The binder, a nanobody, covers a surface made of two parts: the exposed face of a helix, lined with acidic, basic and small nonpolar residues, and the loop that follows it, where charged residues alternate with greasy ones. The target is an ASCH domain-containing protein from Alphaproteobacteria. Structures and outcomes alike are computed predictions of the bound complex, judged at the interface; nothing here is measured.

Target sequence: MRMGYTGWALPEEERARLLTLVPARYERLIAHHVTREYNVPEGHPLPAATAGDVVGVVDDGEGVQALIVEIDGTTDRPDGSTNHITWSLGPGRQPVESNSVIAGYGWRPVEPVTIRLEPRFFPL

Starting binder sequence: EVQLAESGGGLVEPGGSLRLSCAASGRITSNTLLGWGRQAPGKQRELVATILSSGTANYVDSVKGRFTISRDNAKNTVYLQMNSLKPEDTAVYYCNAVDLDGPEGGEWSWGQGTQVTVSS

Modelled complex:
């Protein structure tokens, strides 16, 4: 049974557009997806939403930058964590660290930016 | 790895125009985002414009309507036409590239830069 996660991909045009609105702070650009449910089997139902709003930002000052996304009226994932896009990373940092950074630092609200999102399964 | 070589900078009066060129080589694919950034004295380097292999361009607000990015995919060359230049456009301009592949991301590549100075 192939395991992975469901969520949304950012289409290339949305990624390129958002970069001119929200500068990447660190040299490794991720800017790829929003995770909804982690560690699920292939065939797990995909989310239905095809759009969201970037409503916040966080940067720990030490190599993790993420954007907060509101989807279906909430920034919450089903597990109580926060919908986000890992935006850019410094040396030695990993995308999963965005979860701890958001939980520990909170995030700063920004003028909402609507983005198109494509529901997807991502294999592990 | 991508190698980037900028040219076309110079001194120009306010209201003037310049055209920057960037020769890009190395691993460039349809997933490579090309663009321009700039660094003014005492400021952080900032993105100015990007262009996808499709030709879709995006600009930061401060240059919209004045700057035009274009690319020649056959030559792997990117251009920045800068019109109606203002003193606040004074900066070193850098060509840049990043791969938009997969969830692991990619690192930005930057050229050596070309100086643009706008003064009366």
């Amino acid at each position: 049974m192939r395991m992975g996660y469901t969520g949304w991909a950012l289409p290339e045009e949305e990624r390129a557009r958002l970069l001119t609105l929200v500068p990447a702070r660190y040299e490794r650009l991720i800017a790829h997806h929003v995770t909804r449910e982690y560690n699920v089997p292939e065939g797990h139902p995909l989310p239905a939403a095809t759009a969201g709003d970037v409503v916040g930002v966080v940067d720990d000052g030490e190599g993790v930058q993420a954007l907060i996304v509101e989807i279906d009226g909430t920034t919450d994932r089903p597990d109580g964590s926060t919908n986000h896009i890992t935006w850019s990373l410094g040396p030695g940092r990993q995308p999963v660290e965005s979860n701890s950074v958001i939980a520990g630092y909170g995030w700063r609200p920004v003028e909402p930016v609507t983005i198109r999102l494509e529901p997807r399964f991502f294999p592990l | 790895e991508v190698q980037l070589a900028e040219s076309g900078g110079g001194l120009v009066e306010p209201g003037g125009s310049l055209r920057l060129s960037c020769a890009a080589s190395g691993r460039i694919t349809s997933n490579t985002l090309l663009g321009w950034g700039r660094q003014a004295p005492g400021k952080q380097r900032e993105l100015v414009a990007t262009i996808l292999s499709s030709g879709t361009a995006n600009y930061v607000d401060s240059v919209k309507g004045r700057f035009t990015i274009s690319r020649d995919n056959a030559k792997n060359t990117v251009y920045l036409q800068m019109n109606s230049l203002k003193p606040e456009d004074t900066a070193v301009y850098y060509c840049n590239a990043v791969d938009l592949d997969g969830p692991e991301g990619g690192e930005w590549s930057w050229g050596q830069g070309t100086q643009v100075t706008v003064s009366s």

Numbering runs sequentially along each chain, not by an antibody scheme. In the starting model, CDR2 and nearby framework residues cover the helix. Binder Leu52 packs on target Glu13 and Ala16, Thr56 hydrogen-bonds to Glu13, and Asn58 packs on Arg17 and Thr20. CDR3 follows the loop: Glu104 forms a salt bridge with Arg28, Gly106 pairs backbone to backbone with Leu29, and Trp108 covers Leu19, Glu27 and Leu29. Each trial tests two mutations together on the incumbent, and they are carried forward only if the pair is predicted to beat it.

## Trial 1: CDR3 residues 105 and 106

Affinity after serine in place of Gly105 and aspartate in place of Gly106 is predicted to stand far below that of the incumbent. Gly105 only grazes target Leu29 and Ile30, whereas Ser105 hydrogen-bonds to Arg28. Asp106 keeps the backbone pairing with Leu29, but the backbone hydrogen bond from Glu104 to Arg28 disappears. Glycine has no side chain, so the likely problem is added bulk in a tight stretch of loop.

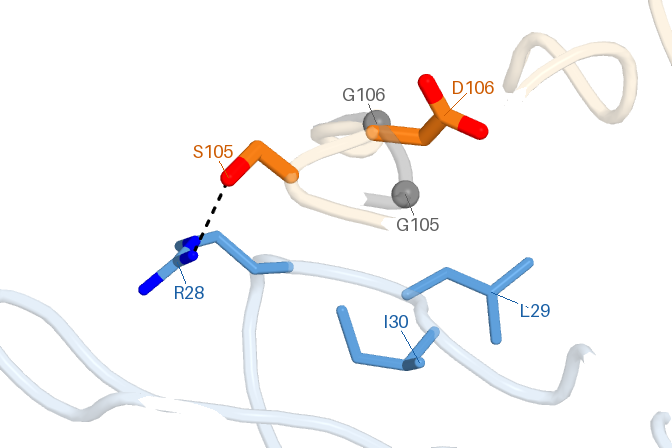
Serine in place of Gly105 and aspartate in place of Gly106, with the old side chains in gray, the new ones in orange and target Arg28, Leu29 and Ile30 in blue. Only one of the repeated predictions is pictured each time, with dashes for its possible hydrogen bonds; the text counts only contacts that most of the models share.

## Trial 2: residues 54 and 108

Put simply, lysine in place of Ser54 and threonine in place of Trp108 are predicted to make this binder stick to the target far less tightly. Ser54, in CDR2, has only marginal contact with target Glu13. Trp108, in CDR3, packs on Leu19, Glu27 and Leu29 and pairs with Glu27 through its backbone. The mutant's modelled position is too uncertain to read new contacts, but threonine is probably too small to replace the indole ring.

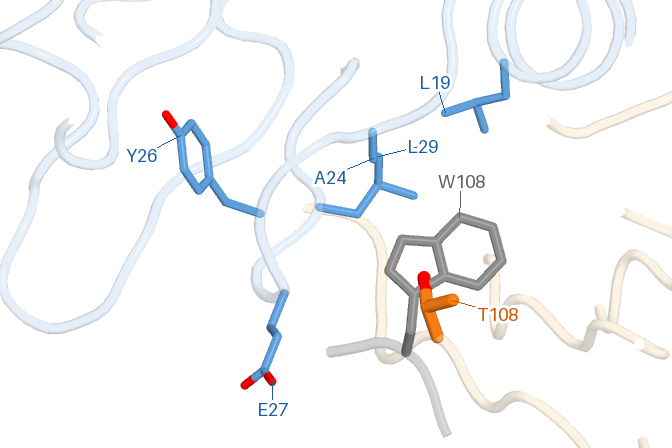
Threonine in place of Trp108, shown with target Leu19, Ala24, Tyr26, Glu27 and Leu29.

## Trial 3: residues 54 and 108 again

Predicted affinity flag for arginine in place of Ser54 and serine in place of Trp108: down, by a wide margin. Arg54 gains salt bridges with target Glu12 and Glu13, and Thr50 now packs on and hydrogen-bonds to Thr20. Ser108, however, merely brushes Glu27 and Leu29. Leu47 loses Leu19, Leu100 loses Glu12, and Glu107 loses Arg28. The new charge pairs apparently do not repay the loss of the large aromatic side chain.

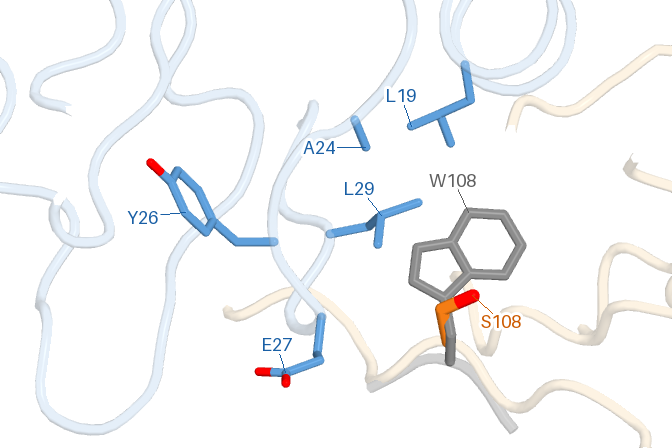
Serine in place of Trp108, shown with target Leu19, Ala24, Tyr26, Glu27 and Leu29.

## Trial 4: CDR2 residues 52 and 54

Should the binder carry phenylalanine in place of Leu52 and threonine in place of Ser54, its affinity for the target is predicted to fall sharply. Leu52 packs on target Glu13 and Ala16, while Ser54 sits at the edge of Glu13. The model does not place the mutant reliably, so its contacts remain unknown. Phenylalanine is larger than leucine and may simply be too big here.

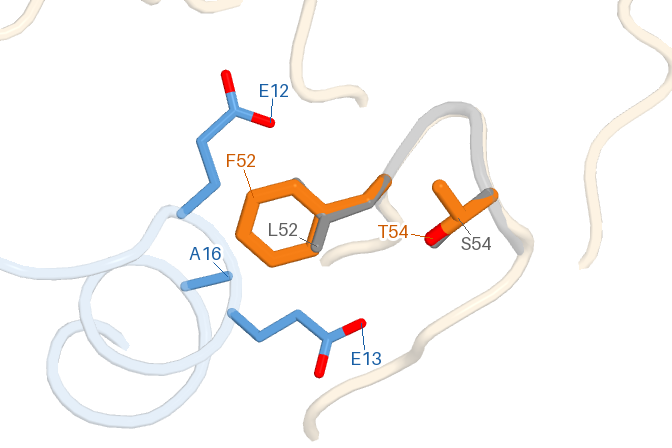
Phenylalanine in place of Leu52 and threonine in place of Ser54, laid onto the earlier design's pose beside target Glu12, Glu13 and Ala16.

## Trial 5: residues 58 and 104

Affinity after arginine in place of Asn58 and leucine in place of Glu104 is predicted to stand far below that of the incumbent. Asn58, in CDR2, packs on target Arg17 and Thr20; Glu104, in CDR3, holds Arg28 by a salt bridge and a backbone hydrogen bond. No trustworthy mutant pose emerges. Charge offers a plausible reason: Arg58 would approach the like-charged Arg17, and Leu104 cannot form a salt bridge.

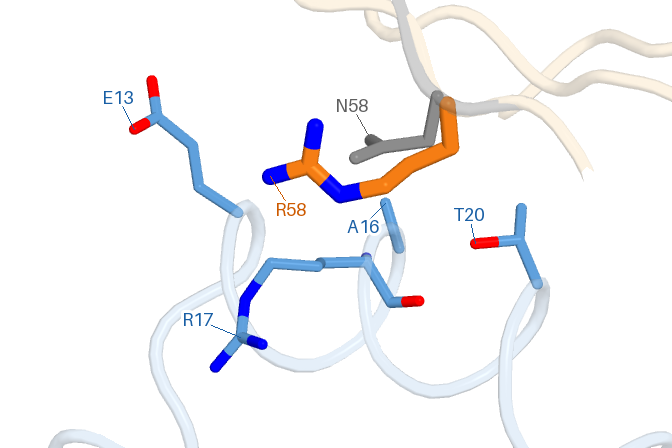
Arginine in place of Asn58, laid onto the earlier design's pose beside target Glu13, Ala16, Arg17 and Thr20.

## Trial 6: CDR2 residues 54 and 56

Put simply, glycine in place of Ser54 and tyrosine in place of Thr56 are predicted to make this binder stick to the target far less tightly. Ser54 contributes little contact, but Thr56 hydrogen-bonds to target Glu13. Again the mutant's placement is too doubtful to interpret. Tyrosine is much bulkier than threonine, which may cost the snug fit against the helix.

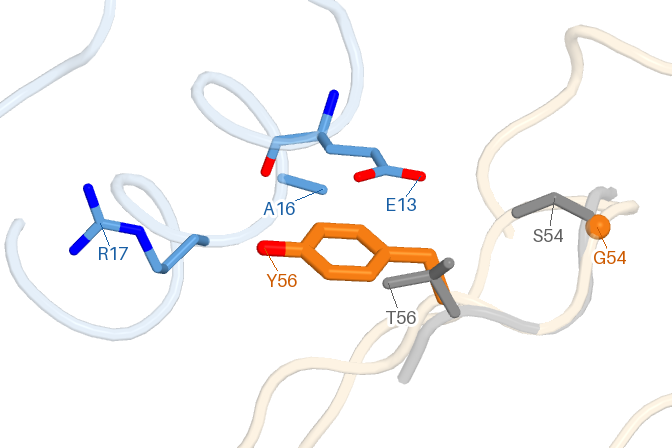
Tyrosine in place of Thr56 and glycine in place of Ser54, laid onto the earlier design's pose beside target Glu13, Ala16 and Arg17.

## Trial 7: CDR2 residues 56 and 59

Predicted affinity flag for histidine in place of Thr56 and leucine in place of Tyr59: down, by a clear but less drastic margin. His56 packs on target Glu13 but no longer hydrogen-bonds to it. Leu59 makes the same faint contact with Thr20 that Tyr59 does. Losing the polar link to an acidic residue is the likeliest cost visible in the contacts.

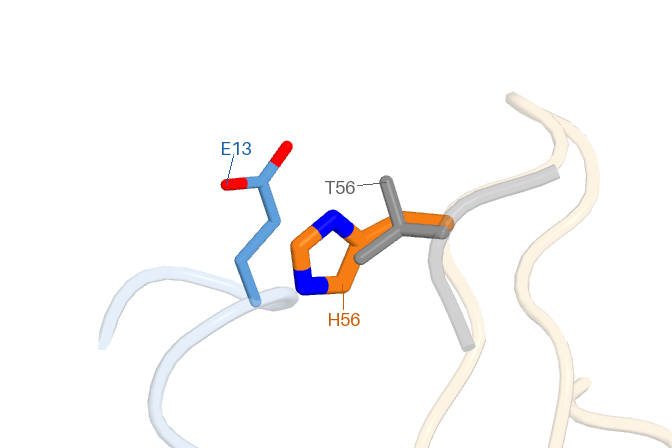
Histidine in place of Thr56, shown with target Glu13.

## Trial 8: residues 31 and 108

Should the binder carry lysine in place of Asn31 and tyrosine in place of Trp108, its affinity for the target is predicted to rise clearly. Both mutations are carried forward into a new incumbent. Tyr108 keeps the backbone pairing with target Glu27 and the packing on Glu27 and Leu29, but gives up Leu19. Lys31, in CDR1, touches Glu12 as lightly as Asn31 does. These contacts show that tyrosine is a workable substitute; they do not explain the gain, or say which mutation brings it.

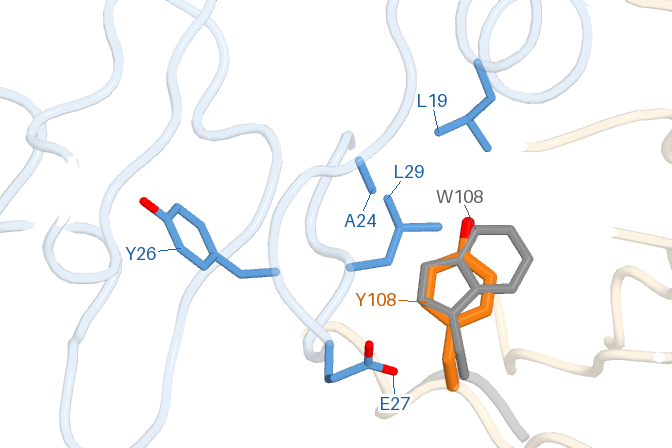
Tyrosine in place of Trp108, shown with target Leu19, Ala24, Tyr26, Glu27 and Leu29.

## Trial 9: CDR3 residues 104 and 108

Affinity after tryptophan in place of Glu104 and asparagine in place of Tyr108 is predicted to stand clearly below that of the incumbent. Trp104 keeps the backbone hydrogen bond to target Arg28 but exchanges the salt bridge for packing on Pro95. Asn108 retains only Leu29. Leu33 gains Ala16, and Thr50 gains packing and a hydrogen bond to Thr20, while Val60 loses Thr20. The loss of a charge pair and an aromatic ring together probably outweighs these gains.

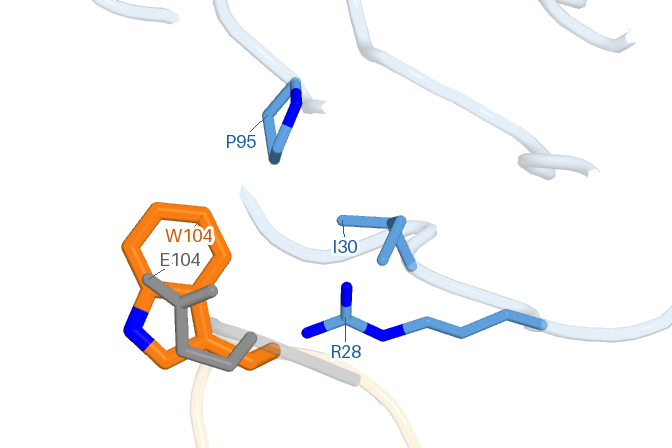
Tryptophan in place of Glu104, shown with target Arg28, Ile30 and Pro95.

## Trial 10: residues 58 and 104

Put simply, tyrosine in place of Asn58 and leucine in place of Glu104 are predicted to make this binder stick to the target less tightly, by a clear margin. Tyr58 adds contact: it packs on target Ala16, Arg17 and Thr20 and hydrogen-bonds to the backbone of Glu13. Leu104 keeps the backbone hydrogen bond to Arg28 but not the salt bridge. That lost charge pair is one candidate for the drop, though the contacts do not settle it.

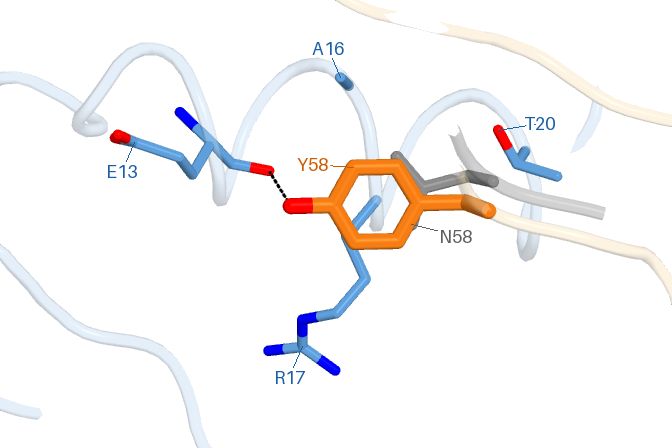
Tyrosine in place of Asn58, shown with target Glu13, Ala16, Arg17 and Thr20.

## Trial 11: residues 30 and 108

Predicted affinity flag for arginine in place of Ser30 and aspartate in place of Tyr108: down, by a wide margin. Arg30, in CDR1, has the same slight contact with target Glu12 as Ser30. Asp108 barely reaches Glu27, losing both the backbone pairing and Leu29. Leu33 gains Ala16 and Thr50 gains Thr20, while Leu47 loses Thr20. Placing an acid beside acidic Glu27 is probably unfavorable.

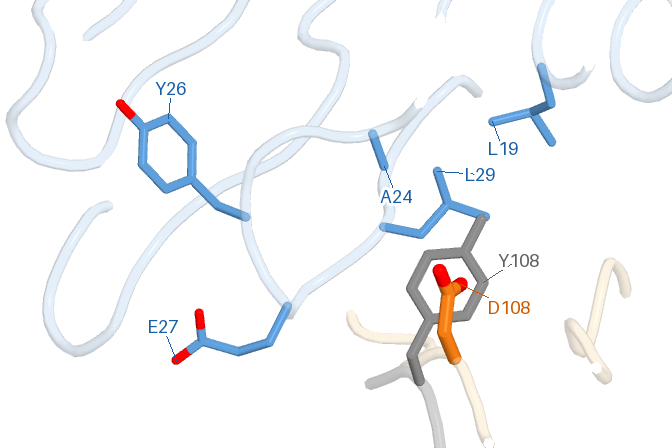
Aspartate in place of Tyr108, shown with target Leu19, Ala24, Tyr26, Glu27 and Leu29.

## Trial 12: CDR3 residues 104 and 108

Should the binder carry leucine in place of Glu104 and tryptophan in place of Tyr108, its affinity for the target is predicted to hold about steady, so neither is carried forward. Trp108 recovers target Leu19 while keeping Glu27 and Leu29. Leu104 loses the salt bridge with Arg28 but not the backbone hydrogen bond, and Leu47 loses Thr20. The larger aromatic surface may offset the missing charge pair.

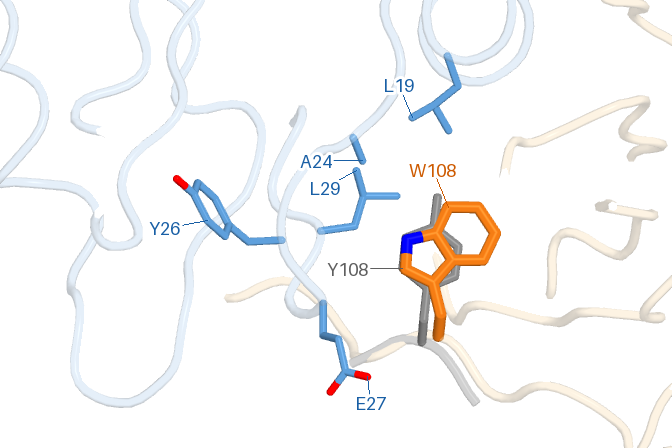
Tryptophan in place of Tyr108, shown with target Leu19, Ala24, Tyr26, Glu27 and Leu29.

## Trial 13: residues 31 and 102

Affinity after serine in place of Lys31 and serine in place of Gly102 is predicted to stand about level with that of the incumbent, which remains unchanged. Ser31 hydrogen-bonds to target Glu12, which Lys31 scarcely touches. Ser102, in CDR3, stays at the fringe of His32, as Gly102 does. One polar contact at the rim seems to matter little.

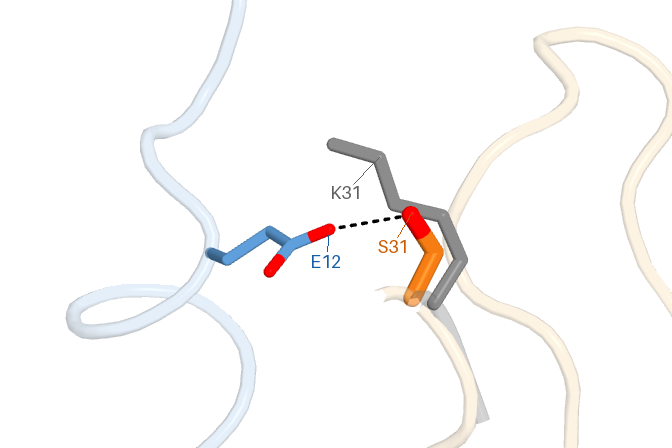
Serine in place of Lys31, shown with target Glu12.

## Trial 14: residues 31 and 100

Put simply, isoleucine in place of Lys31 and tyrosine in place of Leu100 are predicted to make this binder stick to the target far less tightly. Leu100, in CDR3, packs on target Glu12 and Arg15 and makes a backbone hydrogen bond to Arg15. Tyr100 instead packs on Arg15 and His32 and hydrogen-bonds to the backbone of Ile30. Ile31 has no steady contact. Tyr108 gains Ala24; Leu47 loses Thr20. The bulkier ring probably suits this spot less well than leucine.

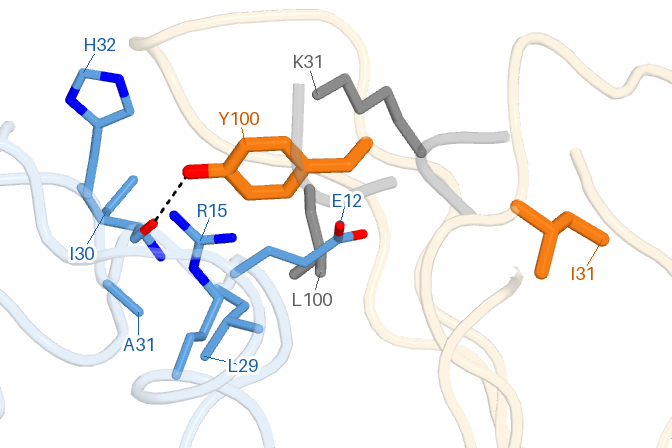
Tyrosine in place of Leu100 and isoleucine in place of Lys31, shown with target Glu12, Arg15, Leu29, Ile30, Ala31 and His32.

## Trial 15: residues 30 and 58

Predicted affinity flag for asparagine in place of Ser30 and leucine in place of Asn58: down, by a wide margin. Ser30 makes only slight contact with target Glu12, while Asn58 packs on Arg17 and Thr20. The mutant's pose is not dependable. Leucine cannot offer the polarity of asparagine beside charged Arg17, a possible reason for the loss.

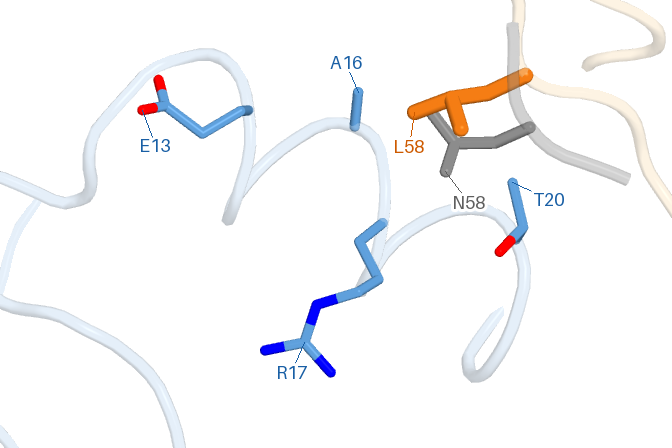
Leucine in place of Asn58, shown with target Glu13, Ala16, Arg17 and Thr20.

## Trial 16: residues 30 and 99

Should the binder carry arginine in place of Ser30 and threonine in place of Asp99, its affinity for the target is predicted to rise clearly. Both mutations join the incumbent. Arg30 touches target Glu12 no more than Ser30 does, and residue 99, in CDR3, has no steady target contact before or after. Nearby, Leu100 gains packing on Leu29 but loses its backbone hydrogen bond to Arg15. The contacts do not explain the improvement, and the two mutations cannot be separated.

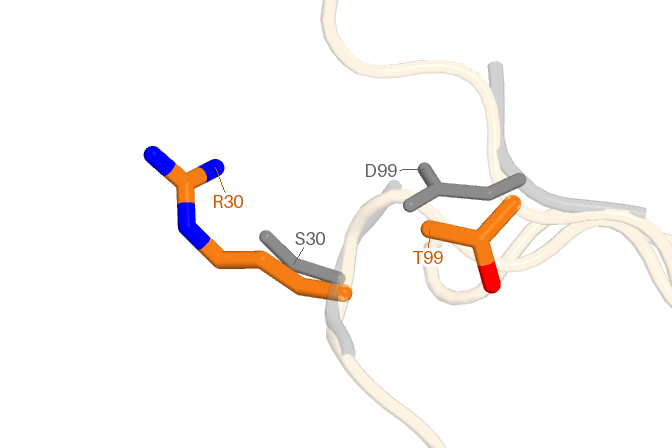
Arginine in place of Ser30 and threonine in place of Asp99, with no target residue close enough to be drawn.

## Trial 17: residues 52 and 100

Affinity after asparagine in place of Leu52 and tyrosine in place of Leu100 is predicted to stand far below that of the incumbent. Leu52 packs on target Glu12, Glu13 and Ala16; Asn52 has no steady contact. Tyr100 loses Leu29 but packs on Arg15, Ile30, Ala31 and His32 and hydrogen-bonds to the backbone of Ile30. Polar asparagine is probably a poor replacement for a greasy leucine, and Tyr100's wider contacts do not rescue the pair.

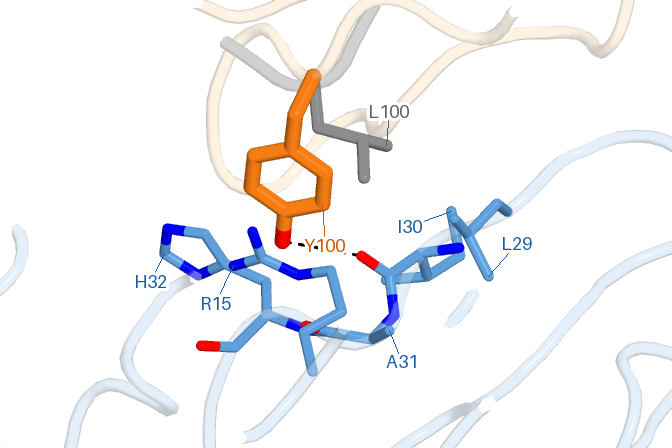
Tyrosine in place of Leu100, shown with target Arg15, Leu29, Ile30, Ala31 and His32.

## The best design and what this target wants

The overall best is the incumbent from Trial 16, predicted to bind far better than the start. It carries Arg30, Lys31, Thr99 and Tyr108.

Final binder sequence: EVQLAESGGGLVEPGGSLRLSCAASGRITRKTLLGWGRQAPGKQRELVATILSSGTANYVDSVKGRFTISRDNAKNTVYLQMNSLKPEDTAVYYCNAVTLDGPEGGEYSWGQGTQVTVSS

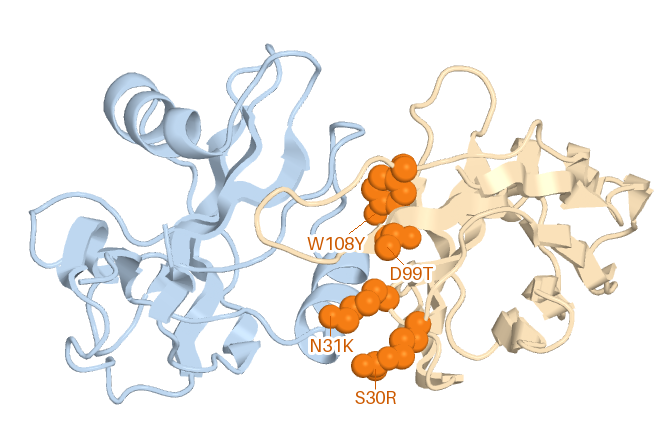
The whole final complex, with the target in pale blue, the binder in pale orange and the side chains that differ from the start as orange spheres.

Against the helix, the predictions favor a medium-sized greasy side chain at binder position 52: leucine packs on target Glu12, Glu13 and Ala16, and the pairs containing phenylalanine or asparagine there fall sharply. They also favor keeping Thr56 near Glu13 and Asn58 near Arg17; arginine, tyrosine and leucine at 58 all appear in losing pairs, even though tyrosine adds contacts.

Along the loop, position 108 wants a large aromatic residue over Glu27 and Leu29. Tyrosine and tryptophan both serve, while threonine, serine, asparagine and aspartate all accompany losses. Leucine is favored at 100, since both pairs with tyrosine there fail badly. Glu104 suits basic Arg28, but its salt bridge is not clearly essential, because leucine there holds level alongside Trp108. Gly105 and Gly106 are best left alone, though they are tested only together.

At the rim, position 31 tolerates lysine or serine. Arg30 and Thr99 come with a predicted gain whose source remains open. Since every trial changes two residues, these preferences are strongest where several different partners point the same way, as at 108, and weaker elsewhere. What to avoid is chiefly a small or acidic residue at 108, a polar one at 52, and the assumption that more contacts mean tighter predicted binding.